# Side-chain substitutions in a nanobody against ClpS

The starting design was a 123-residue nanobody (VHH) modelled against a largely helical face of ClpS, the ATP-dependent Clp protease adaptor, from the Bacteroidota/Chlorobiota group. All structures and effects described here were predicted by computation, not measured.

Target: MSEDEPKPDSTQVAEPLVDEEVDTGTSTRFQARVILYNDDFHSFDEVIGQLIKALNCSTQRAVYLTMKAHSEGKAEVFKGTYARCIRVSSILEEIALRTEIVY

Starting nanobody: QVQLQESGGGLVQAGGSLRLSCTASGRTSSILATGWFRQAPGKEREFVATVTSNGAYTDYADSVKGRFTISRDNAKNTVYLQMNSLKPEDTAVYYCAAVTSSGSGLGDLYGYWGQGTQVTVSS

The predicted pose of the binder on its target:
Amino acid sequence: MSEDEPKPDSTQVAEPLVDEEVDTGTSTRFQARVILYNDDFHSFDEVIGQLIKALNCSTQRAVYLTMKAHSEGKAEVFKGTYARCIRVSSILEEIALRTEIVY
Amino acid sequence: QVQLQESGGGLVQAGGSLRLSCTASGRTSSILATGWFRQAPGKEREFVATVTSNGAYTDYADSVKGRFTISRDNAKNTVYLQMNSLKPEDTAVYYCAAVTSSGSGLGDLYGYWGQGTQVTVSS
Repeated sequence: MSEDEPKPDSTQVAEPLVDEEVDTGTSTRFQARVILYNDDFHSFDEVIGQLIKALNCSTQRAVYLTMKAHSEGKAEVFKGTYARCIRVSSILEEIALRTEIVY
Repeated sequence: QVQLQESGGGLVQAGGSLRLSCTASGRTSSILATGWFRQAPGKEREFVATVTSNGAYTDYADSVKGRFTISRDNAKNTVYLQMNSLKPEDTAVYYCAAVTSSGSGLGDLYGYWGQGTQVTVSS
């Protein structure tokens, strides 16, 4: 696991289980992940657009995640609290993309 | 439309290095990502590496991780594949390919391809 790096300043922040703007990718409080599955029904542009909407991410990150889902059959597109993963998954599924929330 | 031209292939001994170049022309602003693929005789074409147009995201096939590095020079509209620690199994025709915003539909991620450049690694 290349992400076993501890969060060195987390001792001063009480359990930020729902605050995604402080997510450094090292907090164990962000225990859920959204997986996006590849399909043959959506255009590249449709998937990119929906990822930007769901994640509020850069176009370049959305392109990367779309390419990864296409080449590997699936990609982890988001990591955070379960509540945030539900929101991301819901937005992605507005256009019938296939997602899964995993712990 | 986008046109891609590879260069830099050749003959090299095992353990050696080569750098491939992929120069884009035409509607290069539409390119979202550029990748490298390779095809050995009698085998299916396989993914090697990719980089997004701003350089922020890269990915590699497991077989080349740690040995190959993809990079880009936007001023020259050129993507490079630095190939180190070459092995005989790296022998193939290498193709560059581009992902654009107006792709040809579902399933065809890379819409534009170069003509290929031969890489031969002797033992």

Residues are numbered sequentially along each chain, not by an antibody scheme. The nanobody's L32, V99 and L109 lay against target F44, while its A33, T50 and L109 met target M67. In CDR2, T52, S53 and N54 hydrogen-bonded to target Q60, and Y57 rested alongside. Each mutant was compared with its parent, the best design up to that point.

## Y57H and L109D

Binding after Y57H and L109D was predicted to be worse than the parent's. Y57 had packed against target Q60, R61 and Y64, and L109, in CDR3, against target F44, M67 and H70. The mutant could not be placed reliably. A charge among nonpolar side chains may have been costly, but the two effects could not be separated.

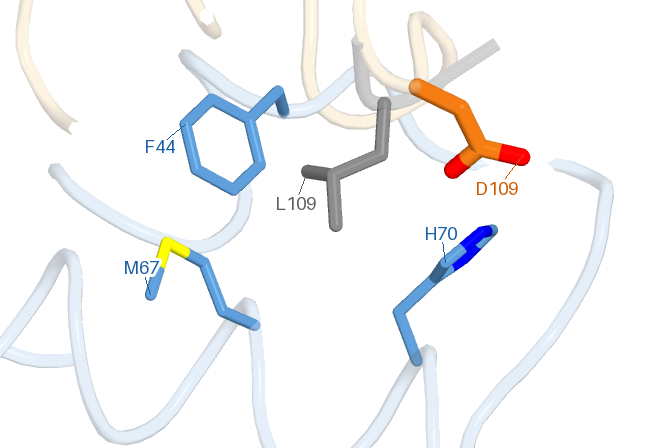
L109D, overlaid on the parent's pose, with the old side chain gray, the new one orange and target F44, M67 and H70 blue. Here and below, any dashes link polar atoms that lie close in one sampled model; only those that persist from model to model count as bonds in the text.

## D59I

In the model, D59I moved binding upward, and this mutant became the parent. The CDR2 aspartate had formed a salt bridge with target K68 but sat near the like charge of target E72. Isoleucine packed against target Y64, M67 and K68. Added packing and relief of repulsion plausibly outweighed the lost bridge in this background.

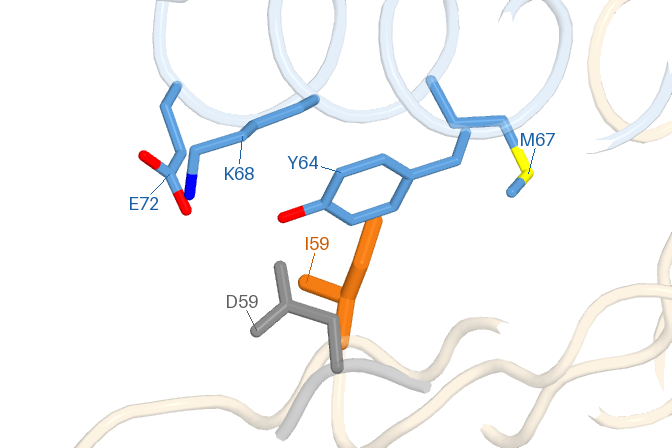
D59I beside target Y64, M67, K68 and E72.

## I59T

After I59T, the nanobody was expected to bind more loosely. Isoleucine's fit against target Y64, M67 and K68 gave way to an uncertain pose. Threonine offers neither isoleucine's nonpolar bulk nor aspartate's charge, which may explain the loss.

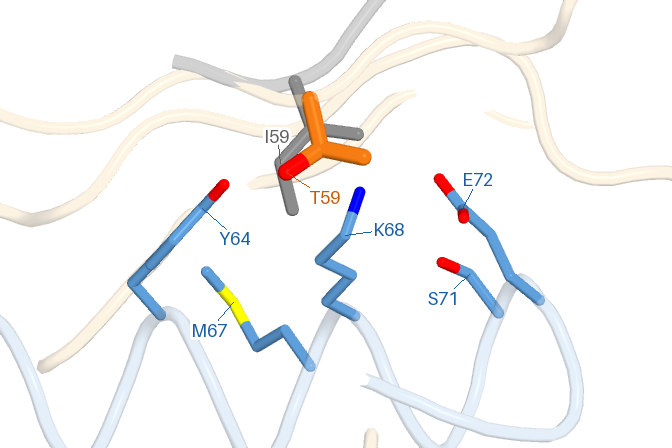
I59T near target Y64, M67, K68, S71 and E72.

## T100F

With T100F, the nanobody was predicted to grip the target about as well as before, and the parent was kept. This CDR3 threonine only grazed target F44, and phenylalanine found no consistent partner. The added ring apparently contributed little at the edge of the interface.

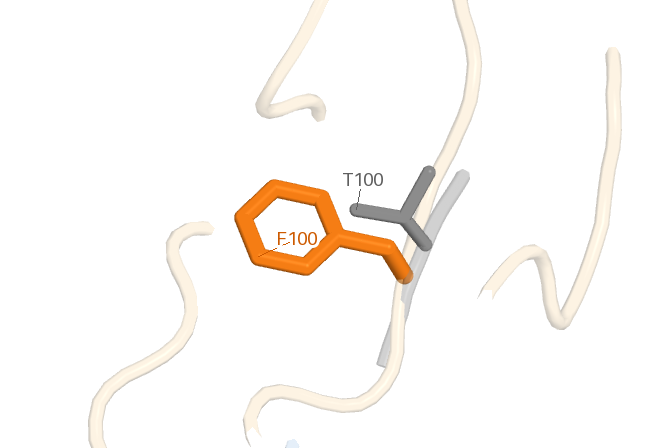
T100F, with no target residue near enough to be drawn.

## A33G, G105H and Y110F

A33G, G105H and Y110F yielded a firmer predicted grip, and all three were carried forward. In CDR1, G33 retained only a trace of alanine's contact with target M67. In CDR3, H105 packed against target S43, which glycine had merely brushed, and F110 settled on target H70, whereas tyrosine had skimmed target M67.

The nanobody's S104 and G107 also gained backbone-to-backbone hydrogen bonds with target F44 and D39, respectively, and its L109 reached target T66. The loop seemed better seated, although no single substitution could be credited.

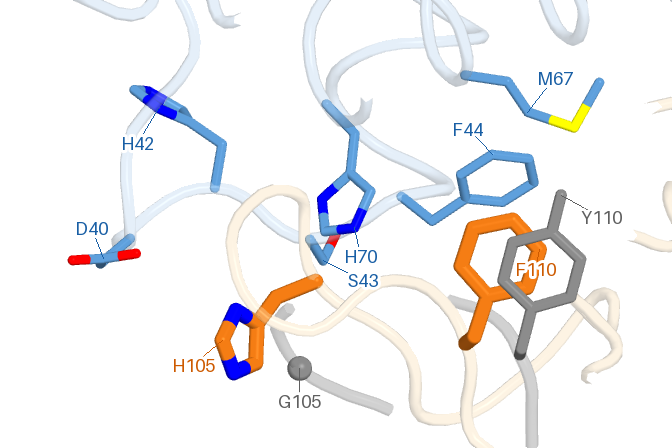
G105H and Y110F with target D40, H42, S43, F44, M67 and H70.

## G33D and Y57L

Predicted binding after G33D and Y57L was far worse than the parent's, and no dependable pose emerged. Aspartate put a charge where glycine had lain near target M67, while leucine removed the ring that had covered target Q60, R61 and Y64. Either could have been responsible.

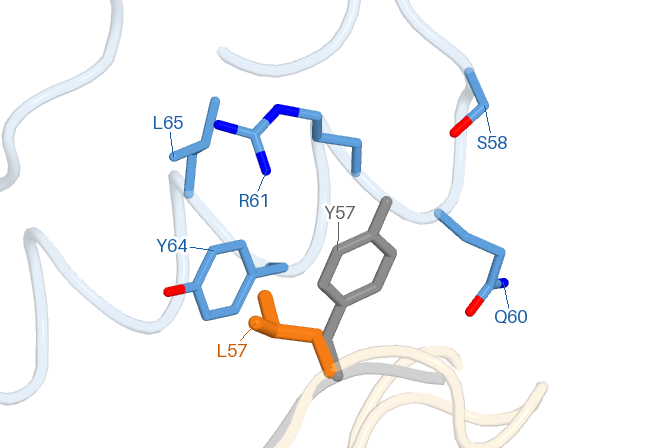
Y57L, overlaid on the parent's pose, with target S58, Q60, R61, Y64 and L65.

## S101W and L106S

Modelled binding fell with S101W and L106S, both in CDR3. W101 packed against target D45, which serine had scarcely reached. L106, however, had packed against target N38 and V47 and hydrogen-bonded through its backbone to target H42 and H70, whereas S106 only brushed target D40. The nanobody also lost the backbone bonds of S104 and G107 and the contact of L109 with target T66. The leucine may have been anchoring the loop, though tryptophan could also have disturbed it.

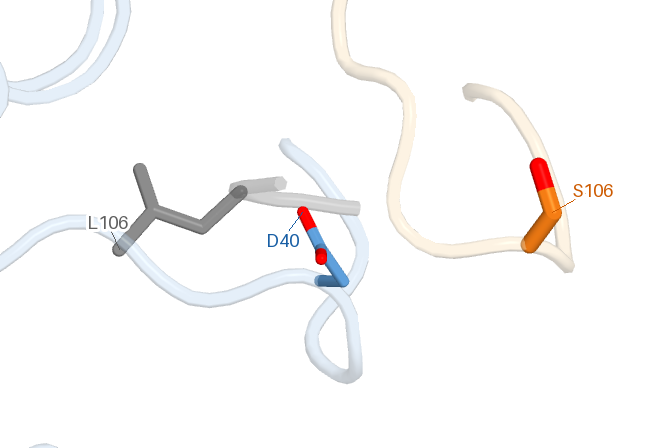
L106S near target D40, with the parent overlaid on the mutant's pose.

## L32M

After L32M, the nanobody was predicted to bind more tightly, and the substitution was retained. Methionine met the same target residues as leucine, F44 and V63, so the contacts alone did not explain the gain. Its flexible, unbranched chain may have fitted this nonpolar patch more closely.

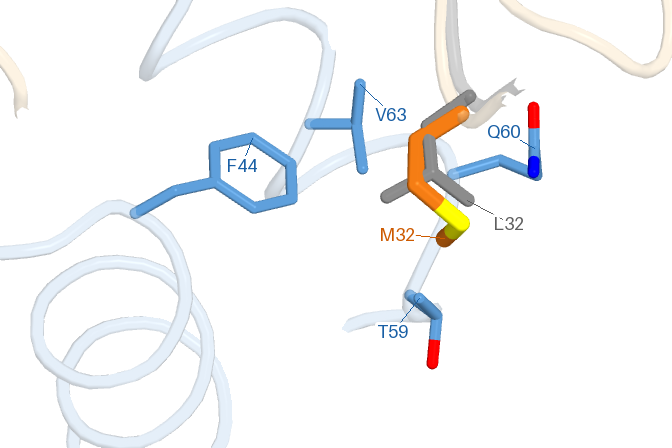
L32M beside target F44, T59, Q60 and V63.

## M32I, L106R and L109R

With M32I, L106R and L109R, the computed grip was far worse, and the pose shifted. I32 left target F44 and lay against target I48, T59 and V63. R106 lost leucine's packing and backbone bonds, hardly reaching target F41 and E46. R109 gave up target T66, M67 and H70 and hydrogen-bonded to target N38, D39, H42 and F44. The backbone bonds of the nanobody's S104 and G107 disappeared. The new polar contacts seemingly could not replace the nonpolar anchors.

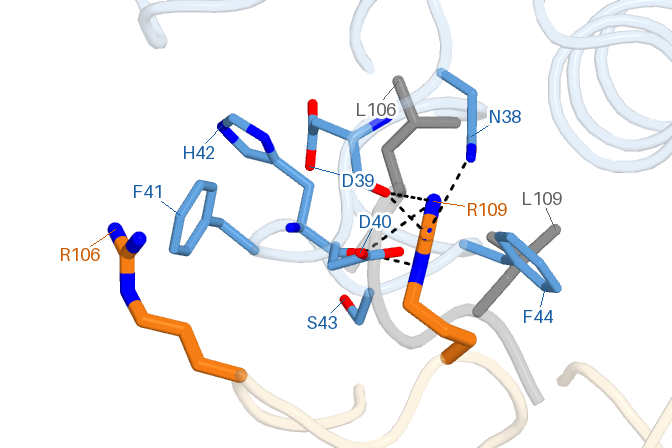
L109R and L106R with target N38, D39, D40, F41, H42, S43 and F44, with the parent overlaid on the mutant's pose.

## Y57D and L109W

Y57D and L109W produced a nanobody predicted to hold the target far less firmly. Of tyrosine's partners, D57 kept only target Y64, and the neighbouring T52 and N54 lost hydrogen bonds to target Q60. W109 reached target V47 and bonded to the backbone of target H42, but left target M67, and the nanobody's S104 lost its backbone bond. Both loops were disturbed, so either substitution could have contributed.

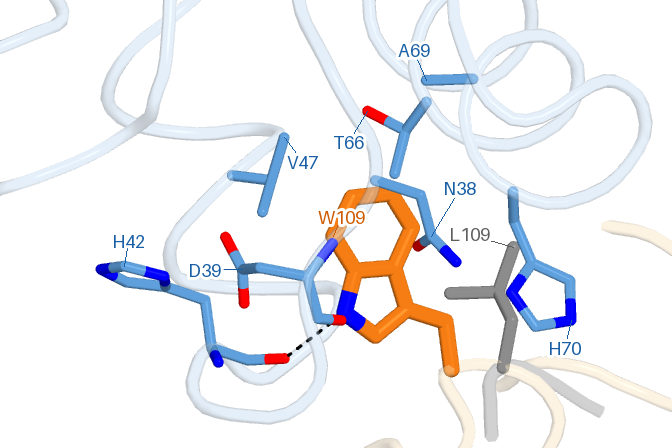
L109W among target N38, D39, H42, V47, T66, A69 and H70.

## L109V

Binding after L109V alone was computed to be far worse than the parent's. Valine still touched target F44 and H70 but no longer reached target T66 or M67. Nonpolar character was apparently not enough, since the shorter side chain could not span the site.

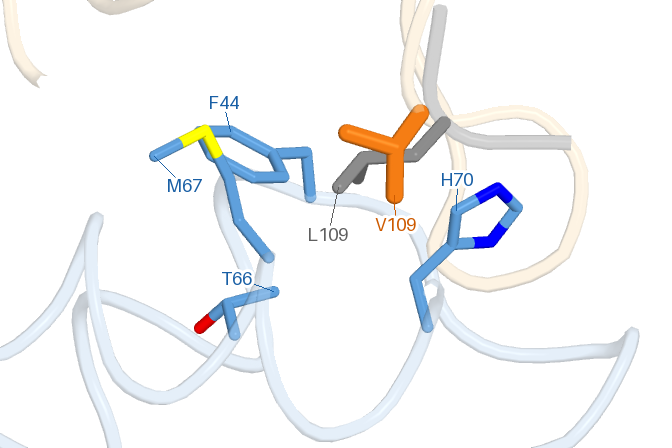
L109V with target F44, T66, M67 and H70.

## L109R

In the model, L109R by itself sent binding sharply downward. The pose shifted again as arginine traded packing on target T66, M67 and H70 for hydrogen bonds to target N38 and the nearby backbone. The nanobody's F110 gained contact with target F44, but M32 and S104 lost their links to it. Arginine seemed to satisfy its polar end at the expense of the surrounding fit.

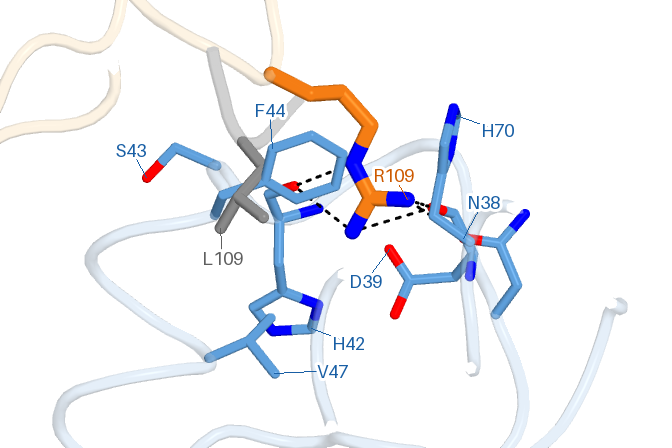
L109R with target N38, D39, H42, S43, F44, V47 and H70, with the parent overlaid on the mutant's pose.

## L109Y

After L109Y, the nanobody was expected to bind more loosely. Tyrosine kept target F44, T66 and H70 and added S43, but lost M67. The nanobody's S104 and L106 lost their backbone bonds to target F44 and H42, respectively. Like valine, arginine and tryptophan, tyrosine missed the methionine, suggesting that leucine's particular shape mattered.

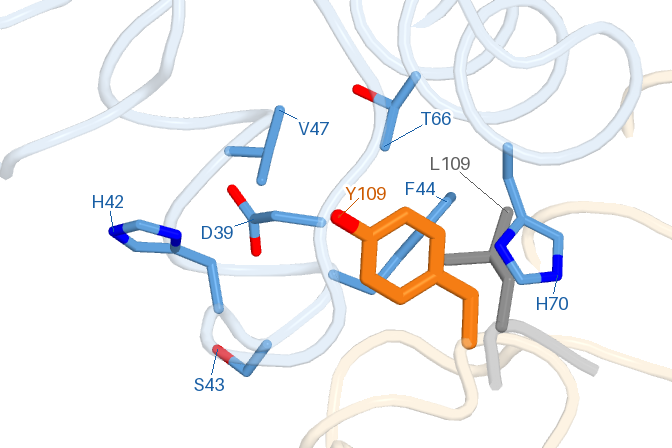
L109Y among target D39, H42, S43, F44, V47, T66 and H70.

## T52K

With T52K, the predicted grip was far weaker, and the model found no convincing placement. The CDR2 threonine had hydrogen-bonded to target Q60 while packing against target V63 and Y64. A long, charged lysine was probably hard to accommodate in a site suited to a compact polar residue.

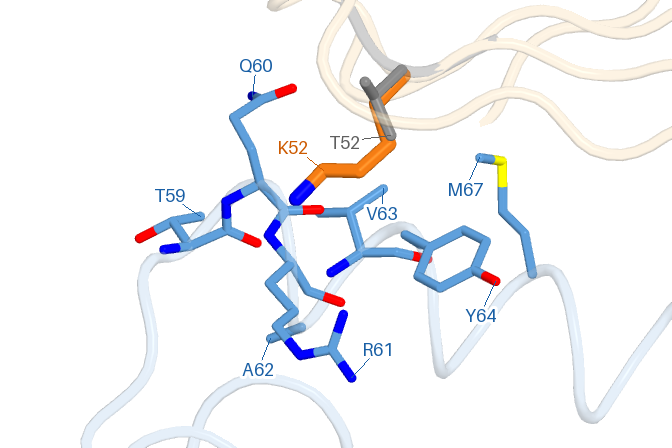
T52K, overlaid on the parent's pose, with target T59, Q60, R61, A62, V63, Y64 and M67.

## T52I and L106D

T52I and L106D gave a nanobody expected to bind far less firmly, with no trustworthy pose. Isoleucine is branched like threonine but lacks a hydroxyl to offer target Q60. Aspartate introduced a charge where leucine had packed against target N38, V47 and T66. Both were plausible liabilities, and neither was tested alone.

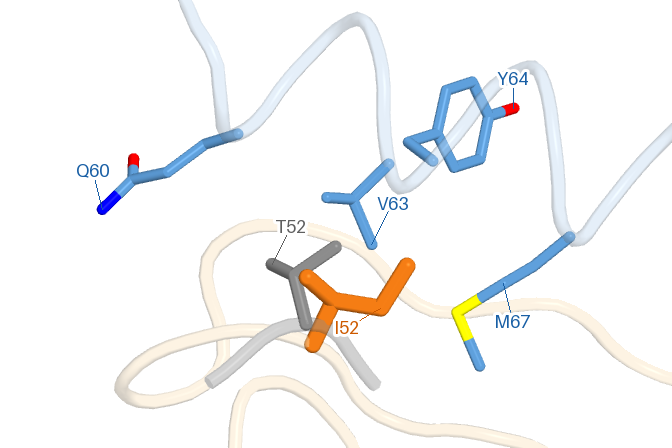
T52I beside target Q60, V63, Y64 and M67.

## Y57G and S102L

Predicted binding after Y57G and S102L fell far below the parent's. Position 102, in CDR3, made no lasting target contact as either serine or leucine. Glycine, in place of the broadly packed tyrosine, only grazed target Y64, and the nanobody's T52 lost its hydrogen bond to target Q60. The missing ring was the likelier cause, although this was not isolated.

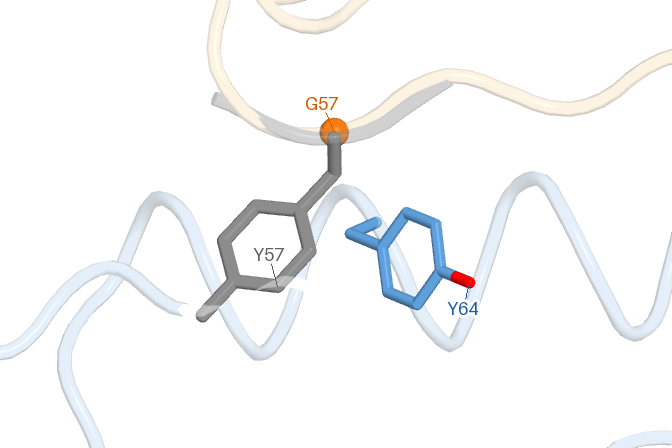
Y57G near target Y64, with the parent overlaid on the mutant's pose.

## Y57T, L106Y and L109V

Modelled binding dropped steeply with Y57T, L106Y and L109V, and the pose was unresolved. The mutant removed the ring over target Q60, R61 and Y64 and altered both CDR3 leucines around target T66. L109V had been very unfavourable alone, so the result said little about the other two substitutions.

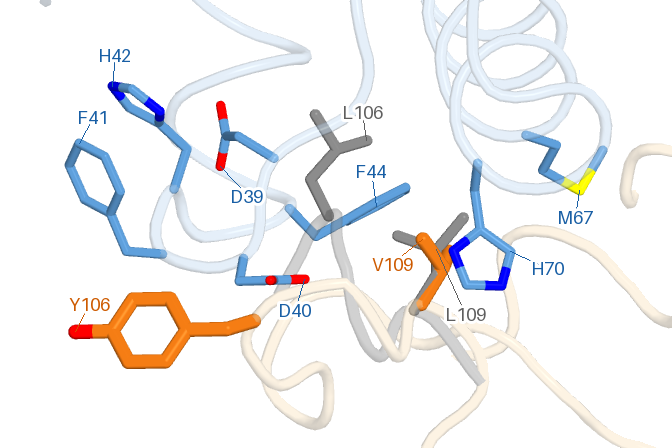
L106Y and L109V, overlaid on the parent's pose, with target D39, D40, F41, H42, F44, M67 and H70.

## M32Y and I59D

After M32Y and I59D, the nanobody was predicted to bind far more tightly, and both were kept. Y32 packed against target F44 and V63, as methionine had, perhaps presenting a broader surface. D59 gave up target M67 but kept Y64 and K68, restoring the salt bridge to K68 despite the nearby E72. The nanobody's framework F47, T52 and S101 gained packing on target E72, Q60 and F44, respectively.

Isoleucine had earlier been favoured over aspartate at position 59. Either that preference depended on the surrounding residues, or tyrosine more than paid for the reversal.

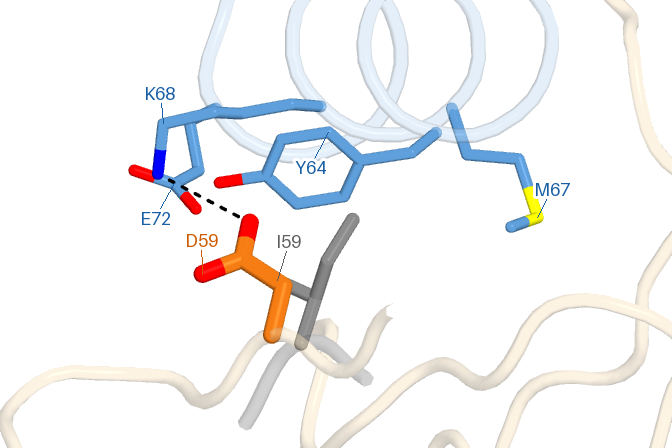
I59D beside target Y64, M67, K68 and E72.

## The resulting design

This last mutant was the best overall, with a confidently modelled interface and far better predicted binding than the starting design. It differed from the start by L32Y, A33G, G105H and Y110F.

Final nanobody: QVQLQESGGGLVQAGGSLRLSCTASGRTSSIYGTGWFRQAPGKEREFVATVTSNGAYTDYADSVKGRFTISRDNAKNTVYLQMNSLKPEDTAVYYCAAVTSSGSHLGDLFGYWGQGTQVTVSS

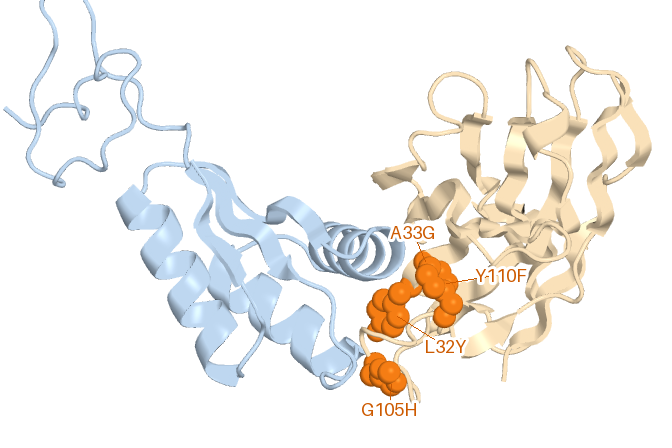
The final complex, with the target pale blue, the nanobody pale orange and the side chains that differ from the start as orange spheres.

## What the target wants from a binder

The predictions favoured nonpolar packing around target F44, V63, T66, M67 and H70. At binder position 109, leucine outperformed shorter, aromatic and charged replacements. The best design also placed tyrosine at 32, leucine at 106 and phenylalanine at 110, with CDR3 backbone hydrogen bonds to target D39, H42, F44 and H70.

Around target Q60 and Y64, the models favoured a compact hydroxyl-bearing threonine at binder position 52 and tyrosine at 57, although 57 was never varied alone. Beside target K68, binder position 59 accepted either nonpolar isoleucine or salt-bridging aspartate, while threonine fared worse than isoleucine.

The predictions argued against charges at binder positions 52 and 109 and, less directly, at 33 and 106. They offered no case for added bulk at peripheral positions such as 100, or for new hydrogen bonds gained at the expense of the leucines' packing.